The target is the Blue (Type 1) copper domain protein from Conexibacter, shown here as a sequence that may be one domain of it, and the binder is a nanobody. Residues are numbered sequentially along each chain as shown.

Target sequence: MRRRVTCLALLSTGAAALLPAVTGAAGSSGSPAAHAAATRTVVLRDIAFNPSRVTIHRGDRVTWQWRDGRTRHNVTSRSFRSASTRSSGSYSVTFGRPGTFAYHCTLHPGMTGSVVVRR

Starting nanobody sequence: DVQLQASGGGSVQAGGSLRLSCVASQNMYLFTILGWYRQVPGSQRERVALIHRGRMRYAGSVEGRFTISRDNAKNSIYLQMNNLKPEDSAVYYCRATYKRMYWGQGTQVTVSS

Folding the sequences together gives this model.
């Protein structure tokens, strides 16, 4: 049966730096000791951020997904890099510092959210 | 500072009708977004109907059966629910948005087969 998933070499001695780990999408970042950052999703739908408040740990990522048809939205913040106005696609930010990071859509009064980053 | 009071829930047999009401403590004309949402235990709260700039959006499962409306003079929004089905059973929440998003307390709708 198809047992192997990767083109790993079999040599036993000191091959750590020789073989890339078979993990994630980009590059060979497969260090077994690394704690993978978690990703939380916020969906833009019904002229709202869903959920409007997300709690993460430092190092985690938040991904915003536009799912409100042709209605345009942005993710505007004074505390992290804003996403420009669009009606489709996604946008991600990795949060490195604890705190509460507010944001809103400038097109729709009351369309607000926050990211709470814990240690 | 905005209070939303929802009412009109109850029990009804399949095929029946109910009208939900939601009264705002502020001038309803100020709100740019009005809606009704529903939630069953264990699921996310989901949009049933929404008004934005005079345009309505409905969940596909309720289109043709439910009608959202507003009455600015009474500071109210309504959800007329016709031809109710058991899968329409949920807690229903009204939404109004102006500078902030406000939610009413839920009103239970139970449809028996």
């Amino acid at each position: 049966m198809r047992r192997r998933v990767t083109c790993l070499a079999l040599l036993s001695t000191g091959a750590a730096a020789l073989l890339p780990a078979v993990t994630g999408a980009a590059g060979s970042s497969g260090s077994p000791a690394a704690h993978a950052a978690a990703t939380r999703t916020v969906v833009l739908r019904d002229i709202a951020f869903n959920p409007s408040r997300v709690t993460i740990h430092r190092g985690d990522r938040v991904t915003w997904q536009w799912r409100d048809g042709r209605t345009r939205h942005n993710v505007t913040s004074r505390s992290f890099r804003s996403a420009s106005t669009r009606s489709s696609g996604s946008y991600s930010v990795t949060f490195g510092r604890p705190g509460t990071f507010a944001y809103h859509c400038t097109l729709h009064p009351g369309m607000t959210g926050s990211v709470v980053v814990r240690r | 500072d905005v209070q939303l009071q929802a009412s009109g829930g109850g029990s009804v047999q399949a095929g029946g009708s109910l009208r939900l009401s939601c009264v705002a403590s502020q001038n309803m004309y100020l709100f740019t977004i009005l809606g009704w949402y529903r939630q069953v235990p264990g699921s996310q709260r989901e949009r049933v109907a929404l008004i934005h700039r005079g345009r309505m959006r409905y969940a596909g499962s309720v289109e043709g059966r439910f009608t959202i409306s507003r009455d600015n003079a009474k500071n109210s929004i309504y959800l007329q629910m016709n031809n109710l089905k058991p899968e329409d059973s949920a807690v229903y929440y009204c939404r109004a948005t102006y500078k902030r998003m406000y939610w009413g307390q839920g009103t239970q709708v139970t449809v028996s087969s």

Every structure and every binding outcome below was computed, not measured, and any of them may be mistaken.

### Design 1: I33H + L50V

The parent here was the starting nanobody. I33, in CDR1, packed against the target's I47, and L50, in CDR2, packed against the target's D46. The first mutation put a polar, ring-shaped histidine in place of a greasy isoleucine; the second trimmed leucine to valine.

Relative to the parent, I33H + L50V probably binds much worse, and the parent was kept. The model gave no reliable placement for either new side chain, so the loss cannot be traced to a particular contact. A likely contributor is the histidine, whose polar ring is a poorer partner than isoleucine for the greasy I47.

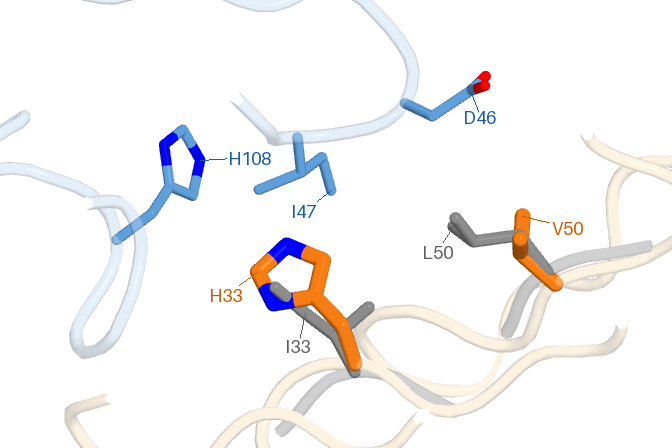
I33H + L50V laid onto the parent's pose, with the old side chains in gray, the new ones in orange and the target's D46, I47 and H108 in blue. Throughout, dashed lines are the polar contacts of just the one model drawn; only those that persist from model to model count as bonds in the text.

### Design 2: T32Y + T97H

T32, in CDR1, made only slight contact with the target's P109. T97, in CDR3, lay snugly against the target's G110. Both threonines were replaced by larger, aromatic side chains.

T32Y + T97H: a worse binder, by prediction. The parent stayed in place. Neither tyrosine nor histidine could be positioned with confidence. Bulk may be the problem, since a histidine at 97 needs more room beside G110 than the compact threonine did, but the pairing leaves open which mutation did the harm.

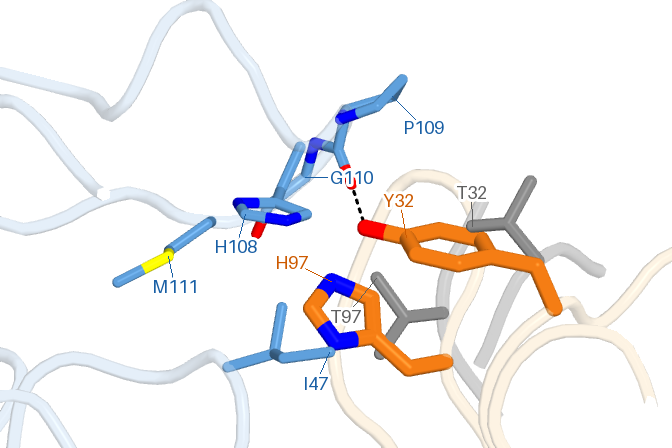
Close-up of T97H + T32Y, with the target's I47, H108, P109, G110 and M111 drawn.

### Design 3: T97S + K99Y

Both positions are in CDR3 and both faced the target's G110: T97 packed against it, while K99 only grazed it. T97S removed a single methyl group, and K99Y exchanged a flexible, positively charged chain for an aromatic ring.

The predicted outcome of T97S + K99Y for engagement of the target was a heavy loss, so the parent did not change. The new contacts were too uncertain to read. Serine offers less surface than threonine for packing on G110, which may have contributed, though K99Y could equally be responsible.

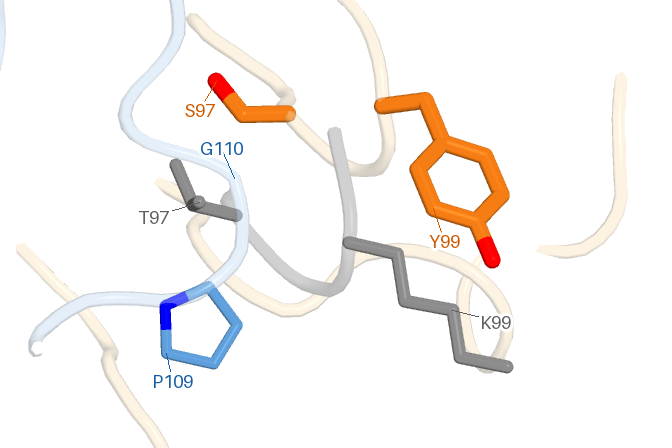
Close-up of T97S + K99Y beside the target's P109 and G110.

### Design 4: L50N + R100T

L50 was again the CDR2 leucine packed on the target's D46. R100, in CDR3, had a marginal contact with the target's G110. The mutations made position 50 polar and removed the positive charge at position 100.

Should L50N + R100T be made, recognition of the target is predicted to deteriorate badly. The parent was retained. The model was unsure where either replacement would sit. Asparagine is shorter and more polar than leucine and probably could not replace its packing, but the lost arginine may also have mattered.

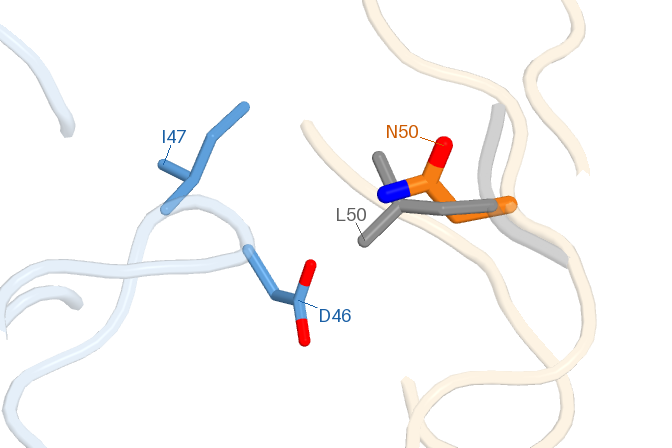
L50N laid onto the parent's pose, with the target's D46 and I47 drawn.

### Design 5: L50Y + K99L

This design placed a large aromatic residue at 50, where leucine packed on the target's D46, and a greasy leucine at 99, where lysine lightly touched the target's G110.

Consider L50Y + K99L. Relative to the parent, the affinity of this binder for the target is predicted to be greatly lowered, and the parent was kept. No trustworthy contacts emerged for Y50 or L99. Tyrosine is much bulkier than leucine and may not fit the same space, although the change at 99 cannot be cleared of blame.

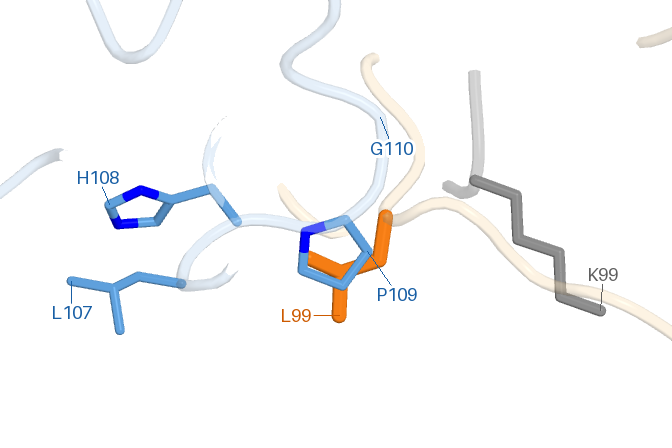
K99L laid onto the parent's pose, with the target's L107, H108, P109 and G110 drawn.

### Design 6: H52Y + M101A

H52, in CDR2, packed on the target's I47. M101, near the end of CDR3, packed on the target's A48. One mutation enlarged its side chain, and the other cut a long, flexible one down to a methyl group.

Relative to the parent, H52Y + M101A probably binds much worse, so the parent remained. Neither new residue had a dependable position in the model. Alanine is probably too short to cover A48 as methionine did, but the share of the loss due to H52Y is unknown.

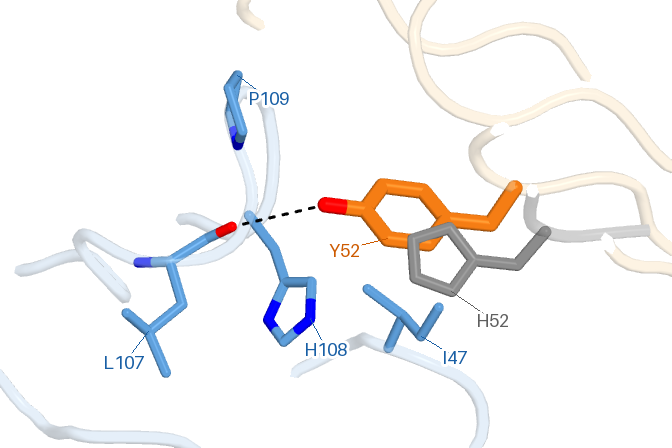
Close-up of H52Y, with the target's I47, L107, H108 and P109 drawn.

### Design 7: I33V + L50F

Both mutations kept their positions greasy. I33V shortened the CDR1 side chain that packed on the target's I47, while L50F enlarged the CDR2 side chain that packed on the target's D46.

I33V + L50F: a far worse binder, by prediction. The parent was not replaced. The computed pose was too uncertain to show what either residue touched. Since both replacements are still greasy, shape is a more likely cause than polarity, with the bulky phenylalanine the more drastic of the two changes.

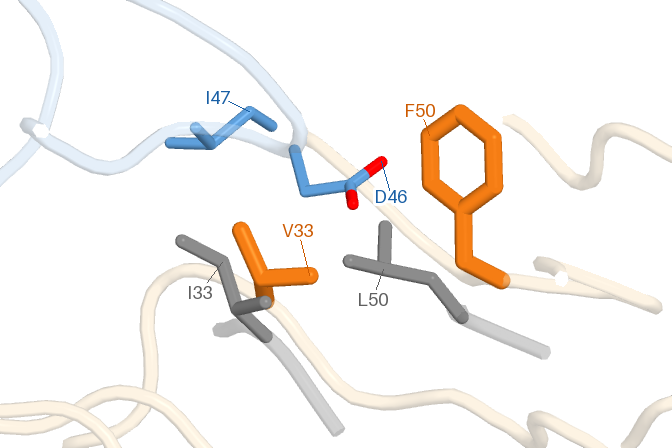
Close-up of L50F + I33V, with the target's D46 and I47 drawn.

### Design 8: L50M + R57Y

L50 packed on the target's D46. R57, also in CDR2, formed a salt bridge with the target's D68 and a hydrogen bond to the target's T71. L50M exchanged one greasy side chain for a more flexible one, and R57Y replaced a positive charge with a neutral ring.

The predicted outcome of L50M + R57Y for engagement of the target was a loss, and the parent stood. Neither side chain was placed confidently. The simplest explanation is that tyrosine, having no positive charge, cannot form a salt bridge with D68. L50M may have added to the damage.

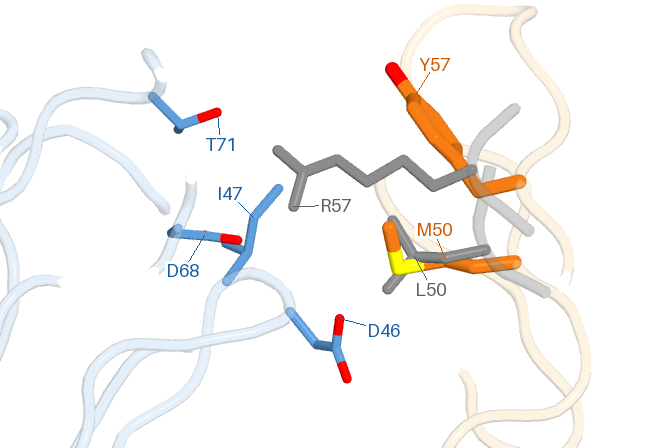
Close-up of R57Y + L50M, with the target's D46, I47, D68 and T71 drawn.

### Design 9: R53E

R53 is in CDR2 but had no lasting contact with the target. The mutation stood alone and reversed the charge, from positive to negative.

Should R53E be made, recognition of the target is predicted to improve. The design became the new parent, carrying E53 forward. The glutamate made no steady contact either, so the contacts do not explain the gain. The target is rich in arginine, and a negative charge may suit it at longer range, but this is only a possibility.

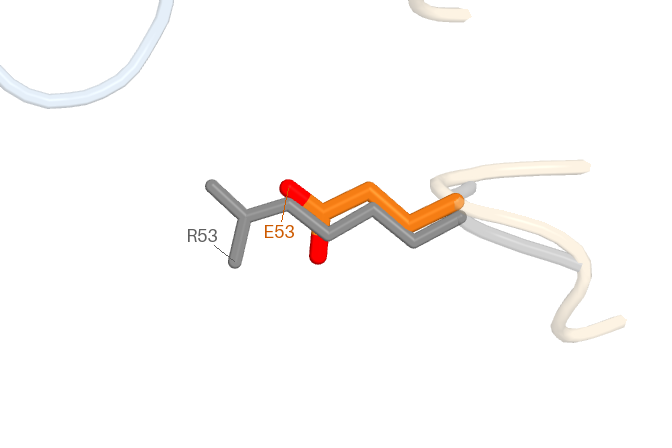
Close-up of R53E, where no target residue lies close enough to be drawn.

### Design 10: R95E + K99A

R95, in CDR3, used its side chain to hydrogen-bond to the backbone of the target's D46 and I47. K99 lightly touched the target's G110. R95E reversed a charge, and K99A removed most of a side chain.

Consider R95E + K99A. Relative to the parent, the affinity of this binder for the target is predicted to be greatly lowered, and the parent with E53 was kept. No reliable new contacts could be assigned. A glutamate at 95 would bring a negative charge close to the acidic D46, which probably repels it. K99A may also have played a part.

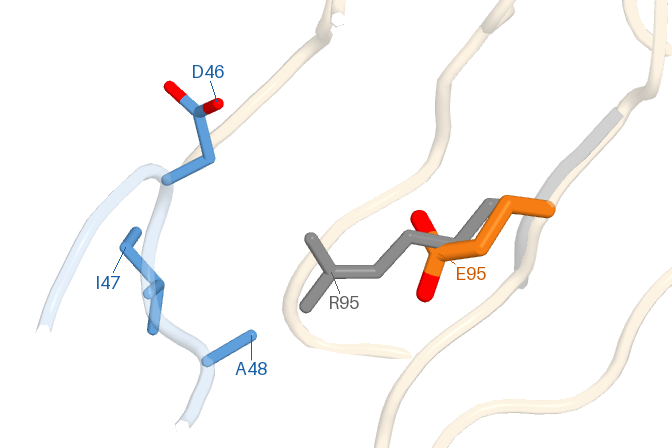
R95E laid onto the parent's pose, with the target's D46, I47 and A48 drawn.

### Design 11: R95K + M101L

R95 again held the backbone of the target's D46 and I47, and M101 made light contact with the target's A48 and G110. Both mutations were conservative: lysine keeps the positive charge, and leucine keeps the greasy character.

Relative to the parent, R95K + M101L probably binds much worse, and the parent was unchanged. The model could not settle the position of either residue. Lysine has fewer hydrogen-bonding groups than arginine, so charge alone may not be enough at 95, though M101L is a possible culprit too.

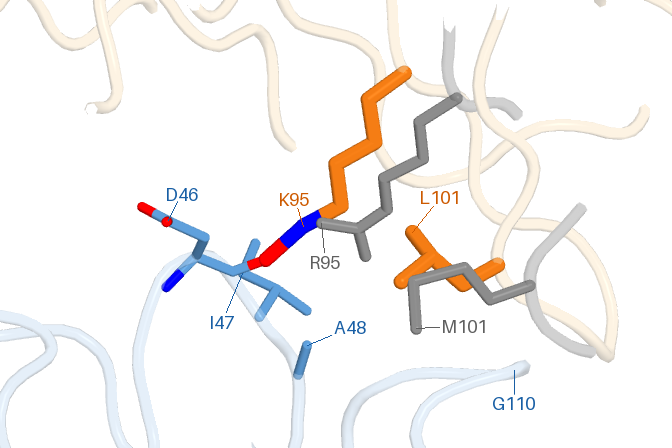
Close-up of R95K + M101L, with the target's D46, I47, A48 and G110 drawn.

### Design 12: K99A

This design tested position 99 by itself. The lysine, in CDR3, had only a slight contact with the target's G110, and the mutation cut it back to alanine.

K99A: a worse binder, by prediction. The parent was retained. Here the new residue could be placed, and it still touched G110 lightly, much as lysine had. The contacts therefore do not account for the loss. Because the mutation was made alone, the predicted penalty does belong to it.

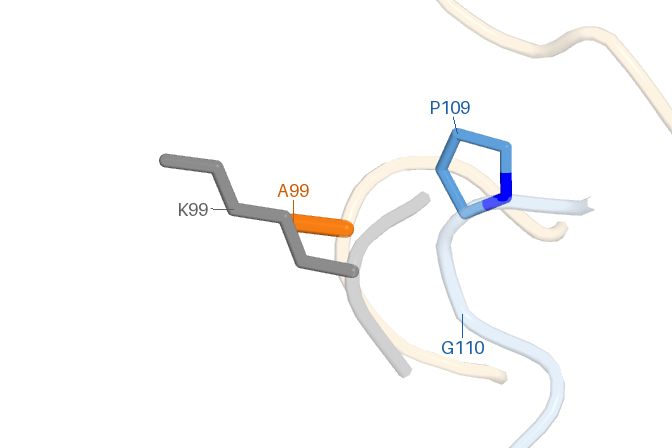
Close-up of K99A beside the target's P109 and G110.

### Design 13: L50P + R95Y

In this parent, L50 rested lightly on the target's D46 and I47, while the R95 side chain hydrogen-bonded to the backbone of the same two residues. L50P introduced a rigid proline, and R95Y replaced the charged chain with an aromatic one.

The predicted outcome of L50P + R95Y for engagement of the target was a heavy loss, so the parent persisted. Neither replacement gave contacts that could be trusted. Tyrosine lacks arginine's positive charge and probably could not take over its role next to D46, but the proline may have been just as harmful.

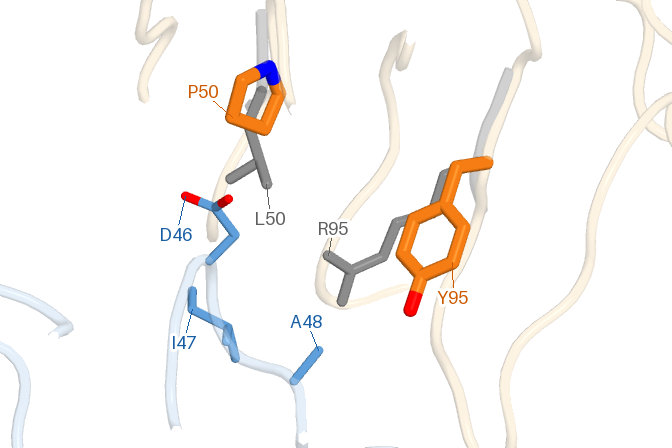
R95Y + L50P laid onto the parent's pose, with the target's D46, I47 and A48 drawn.

### Design 14: T97N + K99W

T97 packed on the target's G110, and K99 brushed against the same glycine. T97N introduced a polar amide, and K99W a large aromatic ring.

Should T97N + K99W be made, recognition of the target is predicted to improve. The design became the new parent, adding N97 and W99 to E53. In the model, the N97 side chain hydrogen-bonded to the backbone of G110, and the backbone of W99 hydrogen-bonded to the backbone of the same glycine. The amide of asparagine is well suited to such a bond, which may explain part of the gain, but the two mutations were not separated.

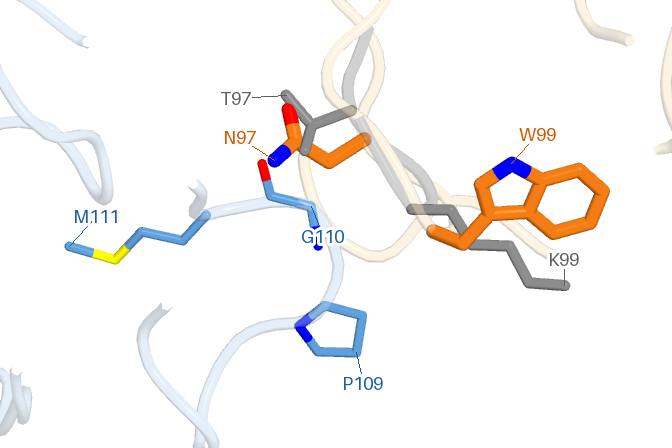
Close-up of T97N + K99W, with the target's P109, G110 and M111 drawn.

### Design 15: I33V + Y98L

I33 packed on the target's I47. Y98, in CDR3, lightly touched the target's P109 and G110. I33V made a small trim, and Y98L replaced an aromatic ring with a smaller greasy chain.

Consider I33V + Y98L. Relative to the parent, the affinity of this binder for the target is predicted to be raised, and V33 and L98 were carried forward. V33 still packed on I47, as expected of another greasy side chain, and the backbone of L98 hydrogen-bonded to the backbone of G110. Which mutation brought the gain is unresolved.

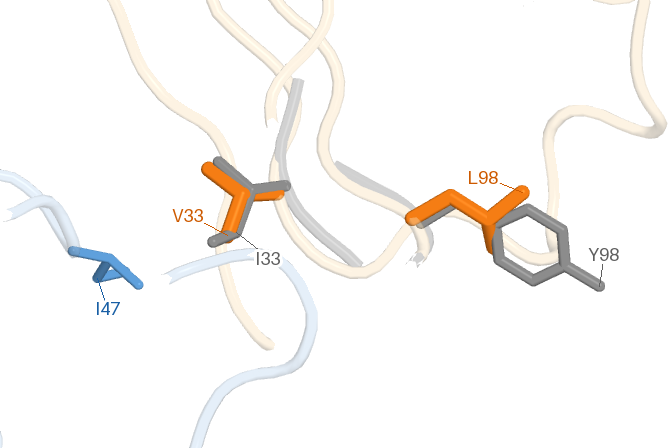
Close-up of Y98L + I33V, with the target's I47 drawn.

### Design 16: R55E + M56L

R55 and M56 are neighbors in CDR2, and neither had a steady contact with the target. R55E reversed a charge, and M56L exchanged one greasy side chain for another.

Relative to the parent, R55E + M56L probably binds about the same, so the parent was kept. Neither E55 nor L56 gained a steady contact. That agrees with the flat result: both residues appear to lie outside the working interface.

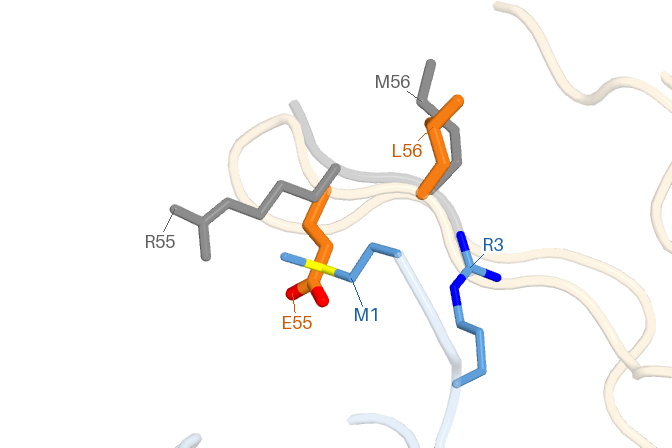
Close-up of R55E + M56L, with the old binder laid onto the new pose and the target's M1 and R3 drawn.

### Design 17: W99T + M101Q

W99 now had only a light contact with the target's G110, and M101 packed on the target's A48. W99T replaced a large ring with a small polar side chain, and M101Q replaced a greasy chain with a polar one of similar length.

W99T + M101Q: little or no change in binding, by prediction. The parent was not replaced. T99 still touched G110 lightly, and Q101 spread slight contacts over the target's I47, A48 and G110. Glutamine's similar length may have let it stand in for methionine, unless the two mutations offset each other.

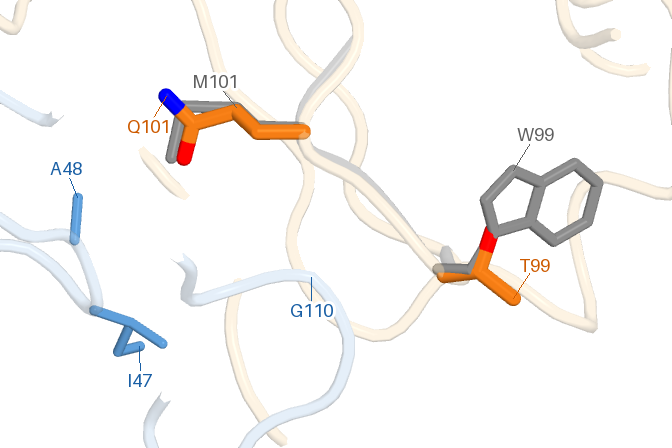
Close-up of M101Q + W99T, with the target's I47, A48 and G110 drawn.

### The final design

The best design was therefore the one reached with I33V + Y98L. It differs from the starting nanobody by I33V, R53E, T97N, Y98L and K99W, and is predicted to bind far better, though its modelled interface is only moderately certain.

Final nanobody sequence: DVQLQASGGGSVQAGGSLRLSCVASQNMYLFTVLGWYRQVPGSQRERVALIHEGRMRYAGSVEGRFTISRDNAKNSIYLQMNNLKPEDSAVYYCRANLWRMYWGQGTQVTVSS

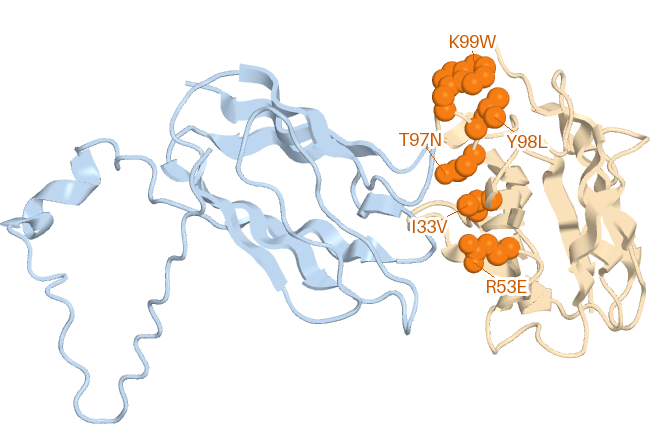
The whole final complex, with the target in pale blue, the binder in pale orange and the side chains that differ from the start as orange spheres.

### What this target wants from a binder

The predictions favor a nanobody that answers the acidic residues D46 and D68 with arginine. In the final model, R47, a framework residue, pairs with D46, and R57 pairs with both D46 and D68 while hydrogen-bonding to T71. R47 was never varied, and R57 was changed only alongside L50M, so their importance is inferred mainly from their contacts. At 95, arginine is favored for its side-chain hydrogen bonds to the backbone of D46 and I47. Glutamate, lysine and tyrosine all accompanied heavy predicted losses there, though always with a second mutation.

Around the target's I47, a compact greasy residue at 33 seems suitable. Valine was carried forward with Y98L, whereas histidine appeared in a much weaker design. H52 is best kept for now, since its only replacement, tyrosine, was tested together with M101A. Leucine is the safest choice at 50: valine, asparagine, tyrosine, phenylalanine, methionine and proline all appeared in losing designs, again never alone.

Near G110, the predictions favor asparagine at 97 and leucine at 98, each with the doubt of a paired test. Position 99 is harder to read. Alanine alone weakened the original lysine version, tryptophan arrived in an improved pair, and threonine later cost nothing noticeable beside M101Q. At 101, a long side chain looks sensible, as methionine and glutamine appeared in similarly ranked designs.

Away from direct contact, glutamate at 53 is favored on the strength of a single-mutation test, while changes at 55 and 56 appear to matter little. The main things to avoid are losing the arginines that face the acidic patch, placing a negative charge at 95, and altering L50 without testing that change by itself.